An antibody Fv against a DUF4286 domain-containing protein

Our starting design was an antibody Fv that sat mainly across the helices of its target, a DUF4286 domain-containing protein from unclassified Bacteroidota. All the structures and binding effects here were computed, not measured, and could be mistaken.

The target: MYIYNVTIKIDKSIEEEWLKWMNTEHIQEVIGTGLFHDYSFMELLEPQDEDGRTFVVQYYTNSLDKYNEYSTQHAMALRDKGIEKFGQQFVAFRTLLKKHI

The starting design: VH: DVQLQESGPSLVKPSQTLSLTCSVTGDSIEHQAWSWIRKFPGNRLEYMGYVLHNGNTYYNPSLKSRISITRDTSKNQYYLDLNSVTTEDTATYYCANYLLGYWGQGTLVTVSA VL: DIVLTQSPATLSVTPGNSVSLSCRASQSVSRSLHWYQQKSHESPRLLIKYASELESGIPSRFRGRGRGTRFRLSINSVETEDFGMYFCQQGFKEPYTFGGGTKLEIK

A model of the two together, with the target as the first chain:
């Protein structure tokens, strides 16, 4: 199983709007591609950062080909939506993980 | 190759509930998102809503309280119910996946007394 | 709701000539603008996703461009099978919306 892992730090000023957007629109749009069969959405509690909150969303797929399709055909457009809505008020770090157990 | 096929009545009386079925073959509906779209006379398309794999739904605010989208993964089908129809609901109804890359053939539903 | 305005409403063209169809959004939709073809008695067919990405199986004579509020679909050397309706659709903000369409017809 492969995990598309996205770590996002957001400014305090956008917390309410960003959380609503993530839960009601963005995650649904990623899942709607049909390339990931499930997700988890979590908050990073340690270490703490006084300047903002950090969240992790993980998207699960059993197919590296499906991840590659997402990365080449959808990722740029979906990332651009976040930038258009929130500008530089968030930063994301993206990793691809393989589950060993 | 994924295929979608709409089924249901072609004629519905005003104030009744319009009920349609989308049958999906070639893939499971369990882990994907599925949409309903309608096309009015005069070529106006309207996005009606979707259902996600976890059962969560989105409905166009123009239809809220009247629309319900549900699914049955054991039958590989999902459904549209539109309550309290009027003649303004006369349209061709399409099922499609969330990304609108796969569409059913469409079914014309006429609302008439 | 985001309004998509397509122009012209109708294009008459001789096969072999090239055309360009316009779609204008009432507010930015980034690149989340998609193009569909619908021939008589058929369901819509996705041509272009995300403004410029050609869908698998679509001929290379179709080309999309644009970002933000202004988008174009080009068809180089129109073939007889290309006549029909063309719709743009935004997937940027719910409710997702469609343009009013452009009819491509034989001159």
């Amino acid at each position: 199983m492969y995990i598309y892992n996205v770590t996002i730090k957001i400014d305090k000023s956008i917390e309410e709007e960003w959380l609503k957007w993530m839960n009601t629109e963005h995650i649904q749009e990623v899942i709607g591609t049909g390339l990931f069969h499930d997700y988890s959405f979590m908050e990073l509690l340690e270490p703490q950062d006084e300047d903002g909150r950090t969240f992790v969303v993980q998207y699960y797929t059993n197919s590296l080909d499906k991840y590659n399709e997402y990365s080449t055909q959808h990722a740029m457009a979906l990332r651009d939506k976040g930038i258009e809505k929130f500008g530089q008020q968030f930063v994301a770090f993206r990793t691809l993980l393989k589950k060993h157990i | 190759d994924v295929q979608l096929q709409e089924s249901g009545p072609s004629l519905v009386k005003p104030s009744q509930t319009l009920s349609l079925t989308c049958s999906v073959t070639g893939d499971s509906i369990e882990h994907q998102a599925w949409s309903w779209i309608r096309k009015f006379p005069g070529n106006r398309l309207e996005y009606m809503g979707y259902v996600l794999h976890n059962g969560n739904t989105y409905y166009n605010p123009s239809l809220k309280s009247r629309i319900s989208i549900t699914r049955d993964t054991s039958k590989n089908q999902y459904y549209l119910d539109l309550n309290s129809v009027t003649t303004e609901d006369t349209a061709t109804y399409y099922c499609a996946n969330y990304l609108l890359g796969y569409w059913g053939q469409g079914t014309l539903v006429t609302v008439s007394a | 709701d985001i309004v998509l305005t397509q122009s012209p409403a109708t294009l008459s063209v001789t096969p072999g000539n090239s055309v360009s169809l316009s779609c204008r959004a009432s507010q930015s939709v980034s690149r989340s603008l998609h193009w569909y073809q619908q021939k008589s008695h058929e369901s819509p067919r996705l041509l272009i996703k995300y403004a410029s990405e050609l869908e698998s199986g679509i001929p290379s004579r179709f080309r999309g461009r644009g970002r933000g509020t202004r988008f174009r679909l080009s068809i180089n050397s129109v073939e007889t099978e290309d006549f029909g309706m063309y719709f743009c659709q935004q997937g940027f903000k719910e409710p997702y919306t469609f343009g009013g369409g452009t009819k491509l017809e034989i001159k």

I'll label binder residues HC for heavy chain or LC for light chain; unlabelled residues are the target's. Numbering runs sequentially along each chain, without an antibody scheme. The heavy chain lay mostly over Q28 to H37, while the light chain covered Q73 to E84, with LC R31 and LC R67 forming salt bridges to D80. Each candidate was built on the best design so far, the parent.

The first candidate combined HC Y98F and LC R31A. The tyrosine had rested on E29 and G32, and the arginine on M76 and A77 beside its salt bridge. Here's the takeaway: predicted binding deteriorated sharply. No reliable pose emerged. Losing the charge pair with D80 is a plausible cause, though the missing hydroxyl may also have mattered.

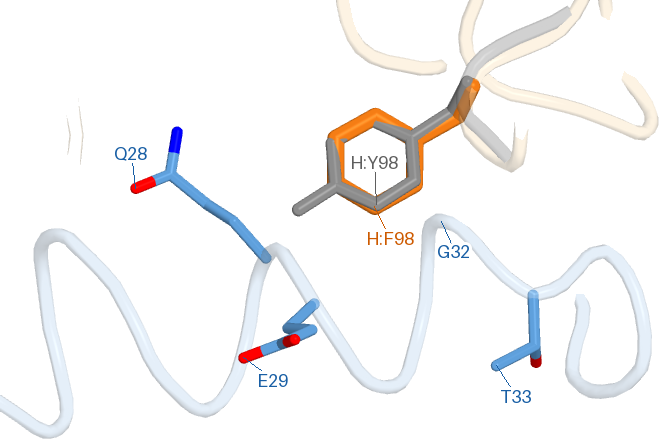
HC Y98F overlaid on the parent's pose, with the old side chain gray, the new one orange, and target Q28, E29, G32 and T33 blue. These views use one predicted model apiece and draw its polar contacts as dashes; the discussion ignores those that don't recur across predictions.

HC Y50N and LC K49Q replaced residues that hydrogen-bonded to Q28 and Q73, respectively. For this binder, modelled association was strongly disfavored relative to the parent. Its placement was uncertain, but the shorter amides may have been unable to reach those partners.

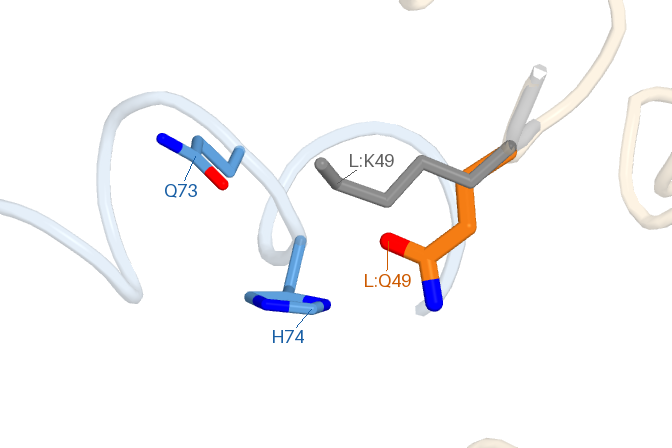
LC K49Q overlaid on the parent's pose, near target Q73 and H74.

Next came LC S32D and LC Y50F. The serine had grazed A77 and K81; the tyrosine had lain against Q73, H74 and A77, hydrogen-bonding to H74. The pair was predicted to be highly detrimental to binding. No dependable pose was found. Phenylalanine cannot make that hydrogen bond, and aspartate may have been unwelcome near an acidic stretch of helix.

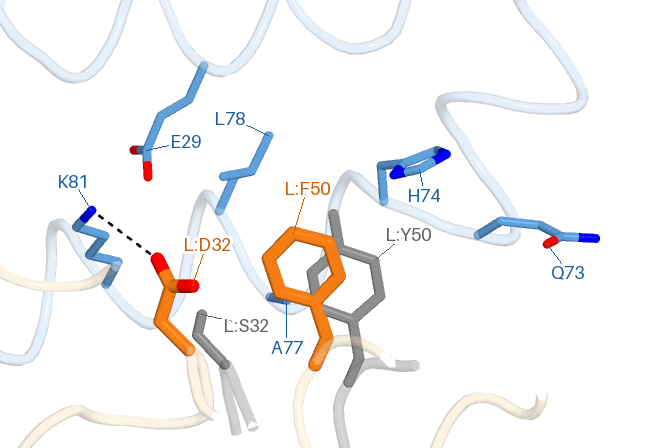
LC Y50F and LC S32D, with target Q73, H74, A77 and K81.

HC Y98W and LC Y50M exchanged the tyrosine on E29 and G32 and the one bonded to H74. The computed call: far worse. Without a trustworthy pose, I can only suggest that tryptophan was too bulky, or that methionine poorly replaced a flat ring and its hydroxyl.

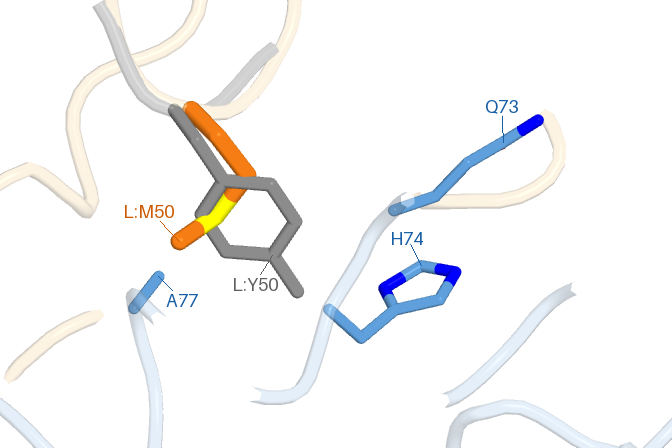
LC Y50M overlaid on the parent's pose, beside target Q73, H74 and A77.

HC Y50S and LC R31M changed the hydrogen-bond partner of Q28 and a salt-bridge partner of D80. Modelled against the target, this variant showed a loss in affinity. Its pose was unresolved. Methionine keeps much of arginine's greasy stem without the charge, and serine has little reach, so either polar link could have been missed.

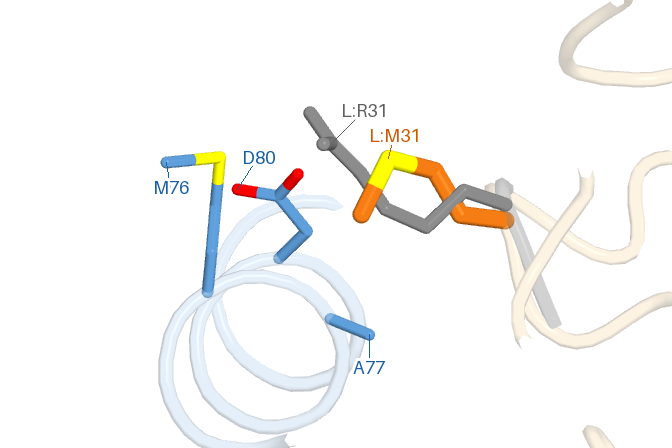
LC R31M overlaid on the parent's pose, beside target M76, A77 and D80.

HC L52A trimmed a leucine lying on Q28, while LC E94R reversed a charge at the fringe of T24 and E25. The takeaway here: predicted binding improved, and this became the parent. Alanine still touched Q28, and arginine formed a salt bridge with E25 and a hydrogen bond to the T24 backbone. Turning repulsion into attraction probably helped, though the mutations weren't separated. Elsewhere, HC Q32 met G32, HC H53 met Y39 and HC Y98 hydrogen-bonded to E29, while LC S28 lost its bond to E84.

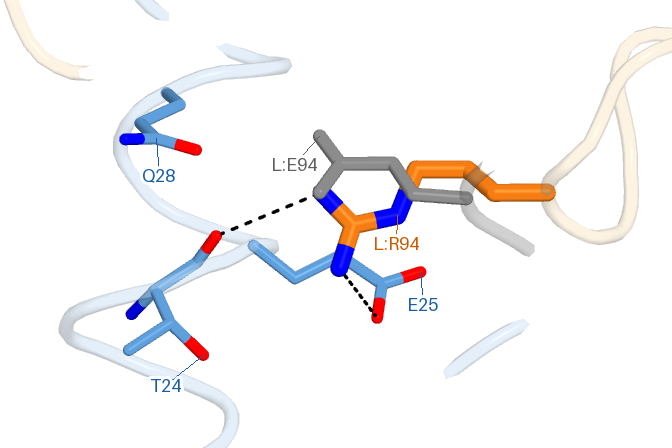
LC E94R, with target T24, E25 and Q28.

HC H31W and HC H53L replaced a histidine skimming I31, G34 and F36 and another resting on I31 and Y39. Association was predicted to be much less favorable than the parent's. Tryptophan reached H37 and D38 and leucine kept the old partners, but HC Q32 left G32. Perhaps the larger ring displaced its own loop; new contacts need not mean a better fit.

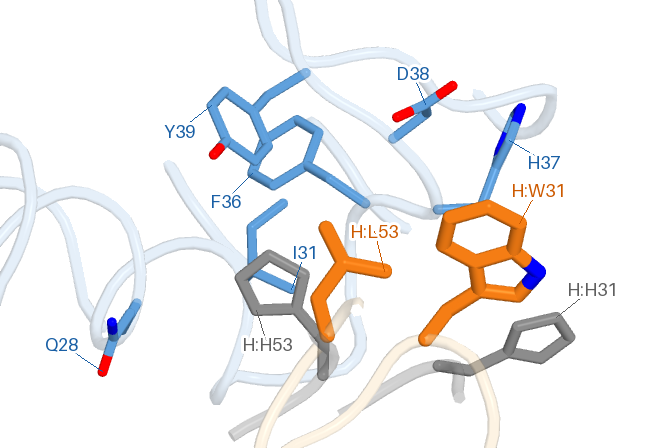
HC H53L and HC H31W, with target I31, H37, D38 and Y39.

LC F92Y added a hydroxyl to the ring on K81 and E84, and LC R94N replaced the arginine holding T24 and E25. Together they were expected to harm binding. Tyrosine kept K81 but lost E84, and asparagine found no lasting partner. Other contacts went too, including a hydrogen bond from LC S30 to D80, so the cost may have been spread around.

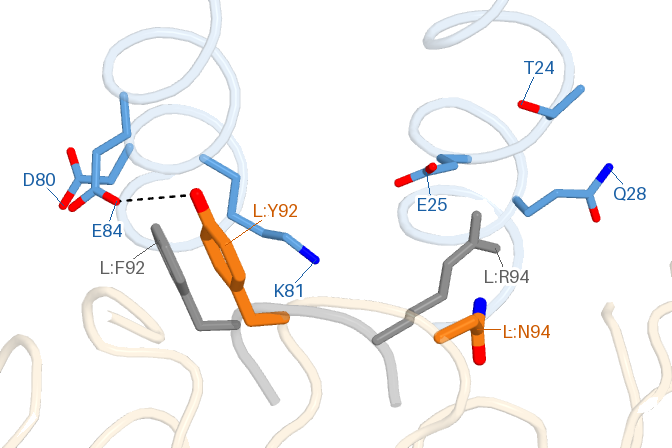
LC F92Y and LC R94N, with target T24, E25, K81 and E84.

HC Y50L and LC Y50F altered one tyrosine now only brushing T24 and Q28, and another bonded to H74. The predicted call: much worse. The pose shifted, bringing HC A33 onto Q28 and HC A52 onto T24. Phenylalanine lay against H74 alone, without the hydrogen bond, suggesting that the hydroxyl had helped position the binder.

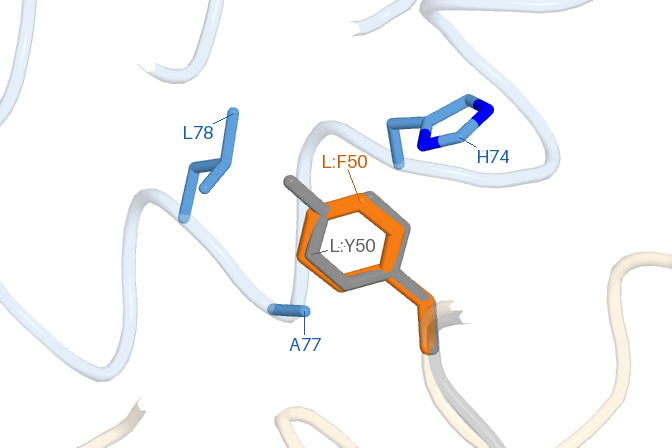
LC Y50F, with the parent overlaid on the new pose, near target H74, A77 and L78.

HC A52N and LC S32T enlarged the alanine on Q28 and the serine at the edge of A77 and K81. This variant showed a large loss in computed affinity. Asparagine stayed on Q28 and threonine grazed A77, but HC Q32 came off G32 and LC R31 off A77. There may have been little room for extra bulk.

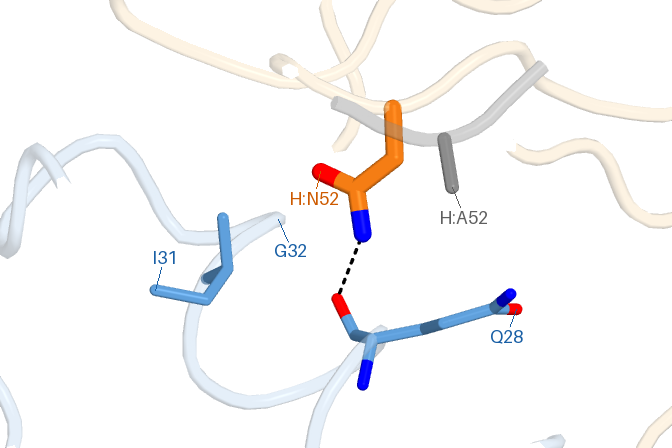
HC A52N, with target Q28, I31 and G32.

LC S32E changed that same serine, and LC F92H changed the ring covering K81 and E84. Here's the takeaway: modelled binding fell steeply. No convincing pose remained. A longer, acidic side chain near D80 may have been disruptive, and histidine offered less nonpolar surface.

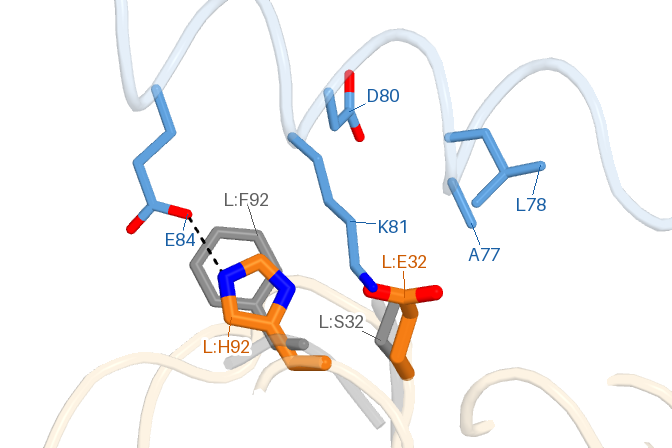
LC F92H and LC S32E, with target A77, D80, K81 and E84.

LC E53I replaced a glutamate against Q73, and LC R94T removed the arginine paired with E25. Predicted association was on par with the parent, which was retained. Isoleucine stayed on Q73, threonine made no stable contact, and LC S30 lost its bond to D80. Either the arginine mattered less than its contacts suggested, or isoleucine made up for its loss.

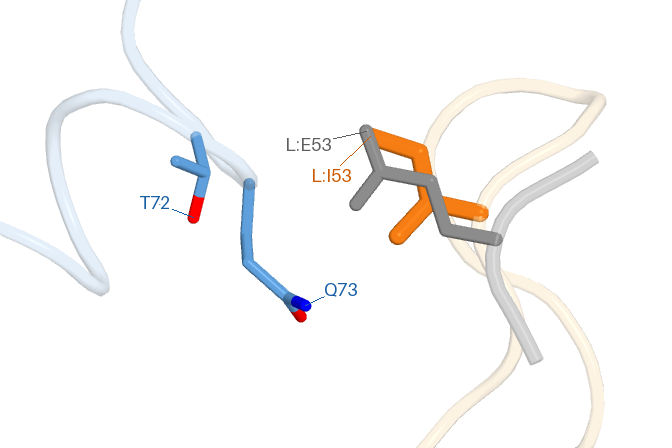
LC E53I, with target T72 and Q73.

LC E53I, at the Q73 contact, was then paired with LC F92W, at the contact with K81 and E84. These were predicted to benefit binding, and both were carried forward. Isoleucine again lay on Q73. Tryptophan kept phenylalanine's contacts, including the backbone hydrogen bond to K81, and extended onto D80. Broader coverage of the helix may have helped, as may shedding a negative charge.

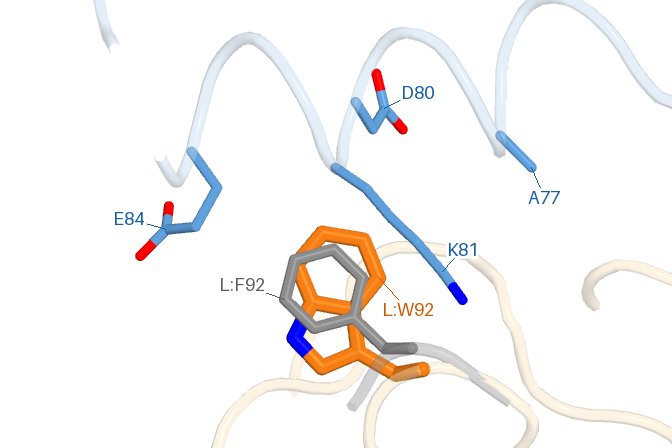
LC F92W, with target A77, D80, K81 and E84.

HC A33G removed a methyl group that scarcely met G32, and LC G91S added a side chain where the backbone bonded to K81. The computed call: better, making this the parent. Both positions kept their contacts, while HC Y98 lost its hydrogen bond to E29. The contacts don't explain the gain.

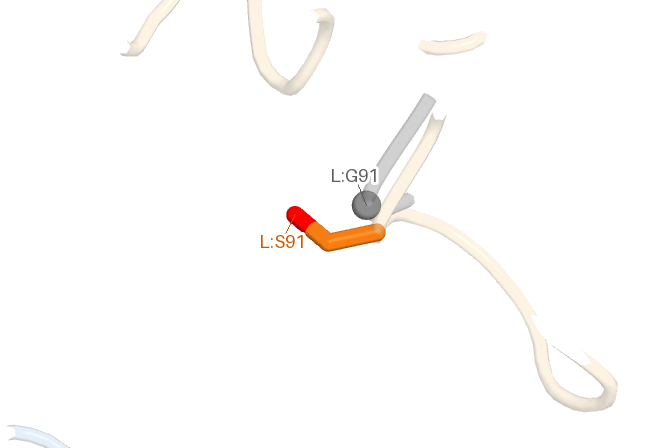
LC G91S, with no target residue near enough to be drawn.

LC S30F and LC S32I replaced the serine hydrogen-bonded to D80 and the one beside A77 and K81. Against the target, this variant suffered a large loss in predicted affinity. It could not be placed reliably. Bulky hydrophobic groups probably crowded the helix, and phenylalanine has no hydroxyl to offer D80.

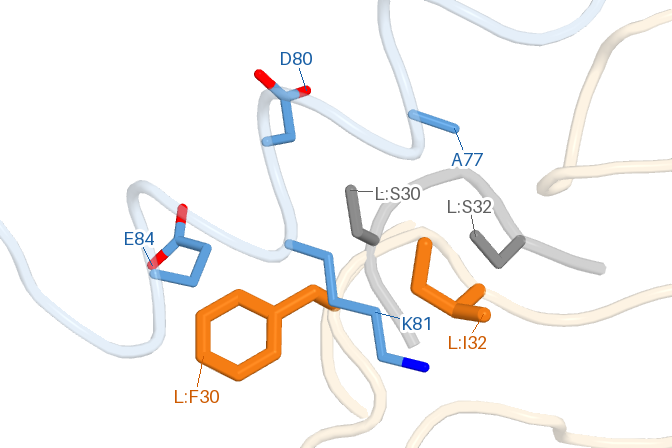
LC S32I and LC S30F, with target A77, D80, K81 and E84.

HC Y98T and LC I53M changed the ring on E29 and G32 and the isoleucine on Q73. Modelled association was heavily disfavored relative to the parent. Methionine still met Q73 and HC H53 picked up I27, but threonine had no steady hold on the target, making the lost ring the likelier cause.

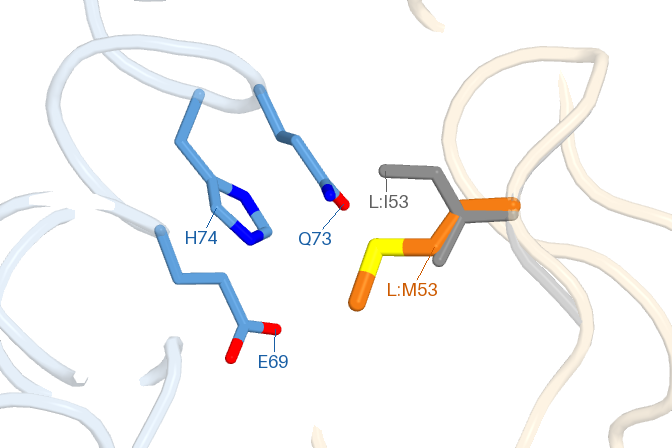
LC I53M, with the parent overlaid on the new pose, near target E69, Q73 and H74.

HC Y50T and LC R94L replaced the tyrosine again hydrogen-bonded to Q28 and the arginine on T24 and E25. The combination was expected to be detrimental to binding. Neither new residue kept a lasting contact, presumably for want of reach and, in leucine's case, charge.

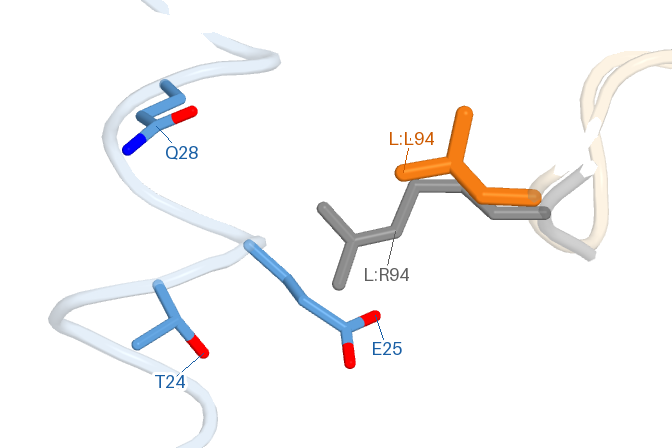
LC R94L, with target T24, E25 and Q28.

HC H31F and HC G33S altered a histidine loosely touching I31, G34, F36 and H37, and the glycine near G32. The predicted call: no real difference, so the parent stayed. Phenylalanine only skimmed I31 and H37, serine only skimmed Q28 and G32, and HC Q32 left G34. Such marginal contacts may tolerate modest changes.

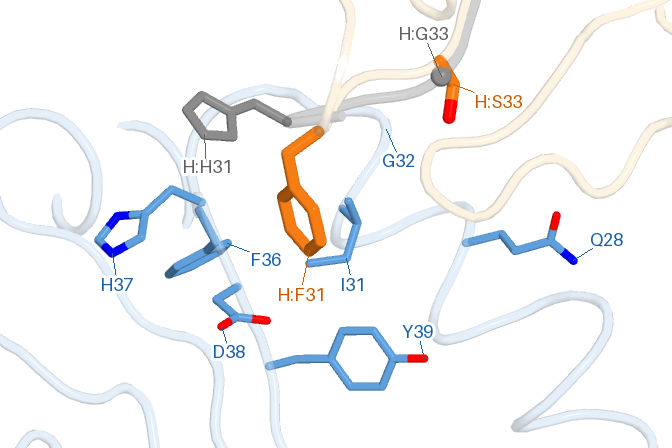
HC H31F and HC G33S, with target Q28, I31, G32 and H37.

The best design therefore carried HC A33G and HC L52A, together with LC E53I, LC G91S, LC F92W and LC E94R. It was predicted to bind far better than the start, with a confidently modelled interface.

Its sequence: VH: DVQLQESGPSLVKPSQTLSLTCSVTGDSIEHQGWSWIRKFPGNRLEYMGYVAHNGNTYYNPSLKSRISITRDTSKNQYYLDLNSVTTEDTATYYCANYLLGYWGQGTLVTVSA VL: DIVLTQSPATLSVTPGNSVSLSCRASQSVSRSLHWYQQKSHESPRLLIKYASILESGIPSRFRGRGRGTRFRLSINSVETEDFGMYFCQQSWKRPYTFGGGTKLEIK

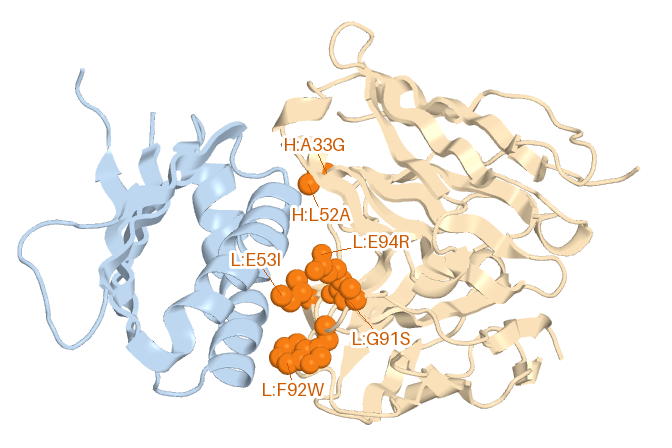
The final complex, with the target pale blue, the binder pale orange and the side chains that differ from the start as orange spheres.

So what does this target want? The mutations came in pairs, so preferences at single positions remain inferences. Along Q73 to E84, the predictions favor tyrosine at LC 50 for H74, lysine at LC 49 for Q73, and arginine at LC 31 with serine at LC 30 for D80, supported by the unvaried LC R67. They also favor a broad aromatic at LC 92, accompanied by isoleucine at LC 53, and retain backbone hydrogen bonds to K81.

Along T24 to Y39, they favor tyrosine at HC 98 against E29 and G32, tyrosine at HC 50 reaching Q28, small residues at HC 33 and HC 52, and probably arginine at LC 94 facing E25. They argue against shortening the interface tyrosines or stripping their hydroxyls, removing positive charge near D80, or putting anything larger or acidic in place of LC S32.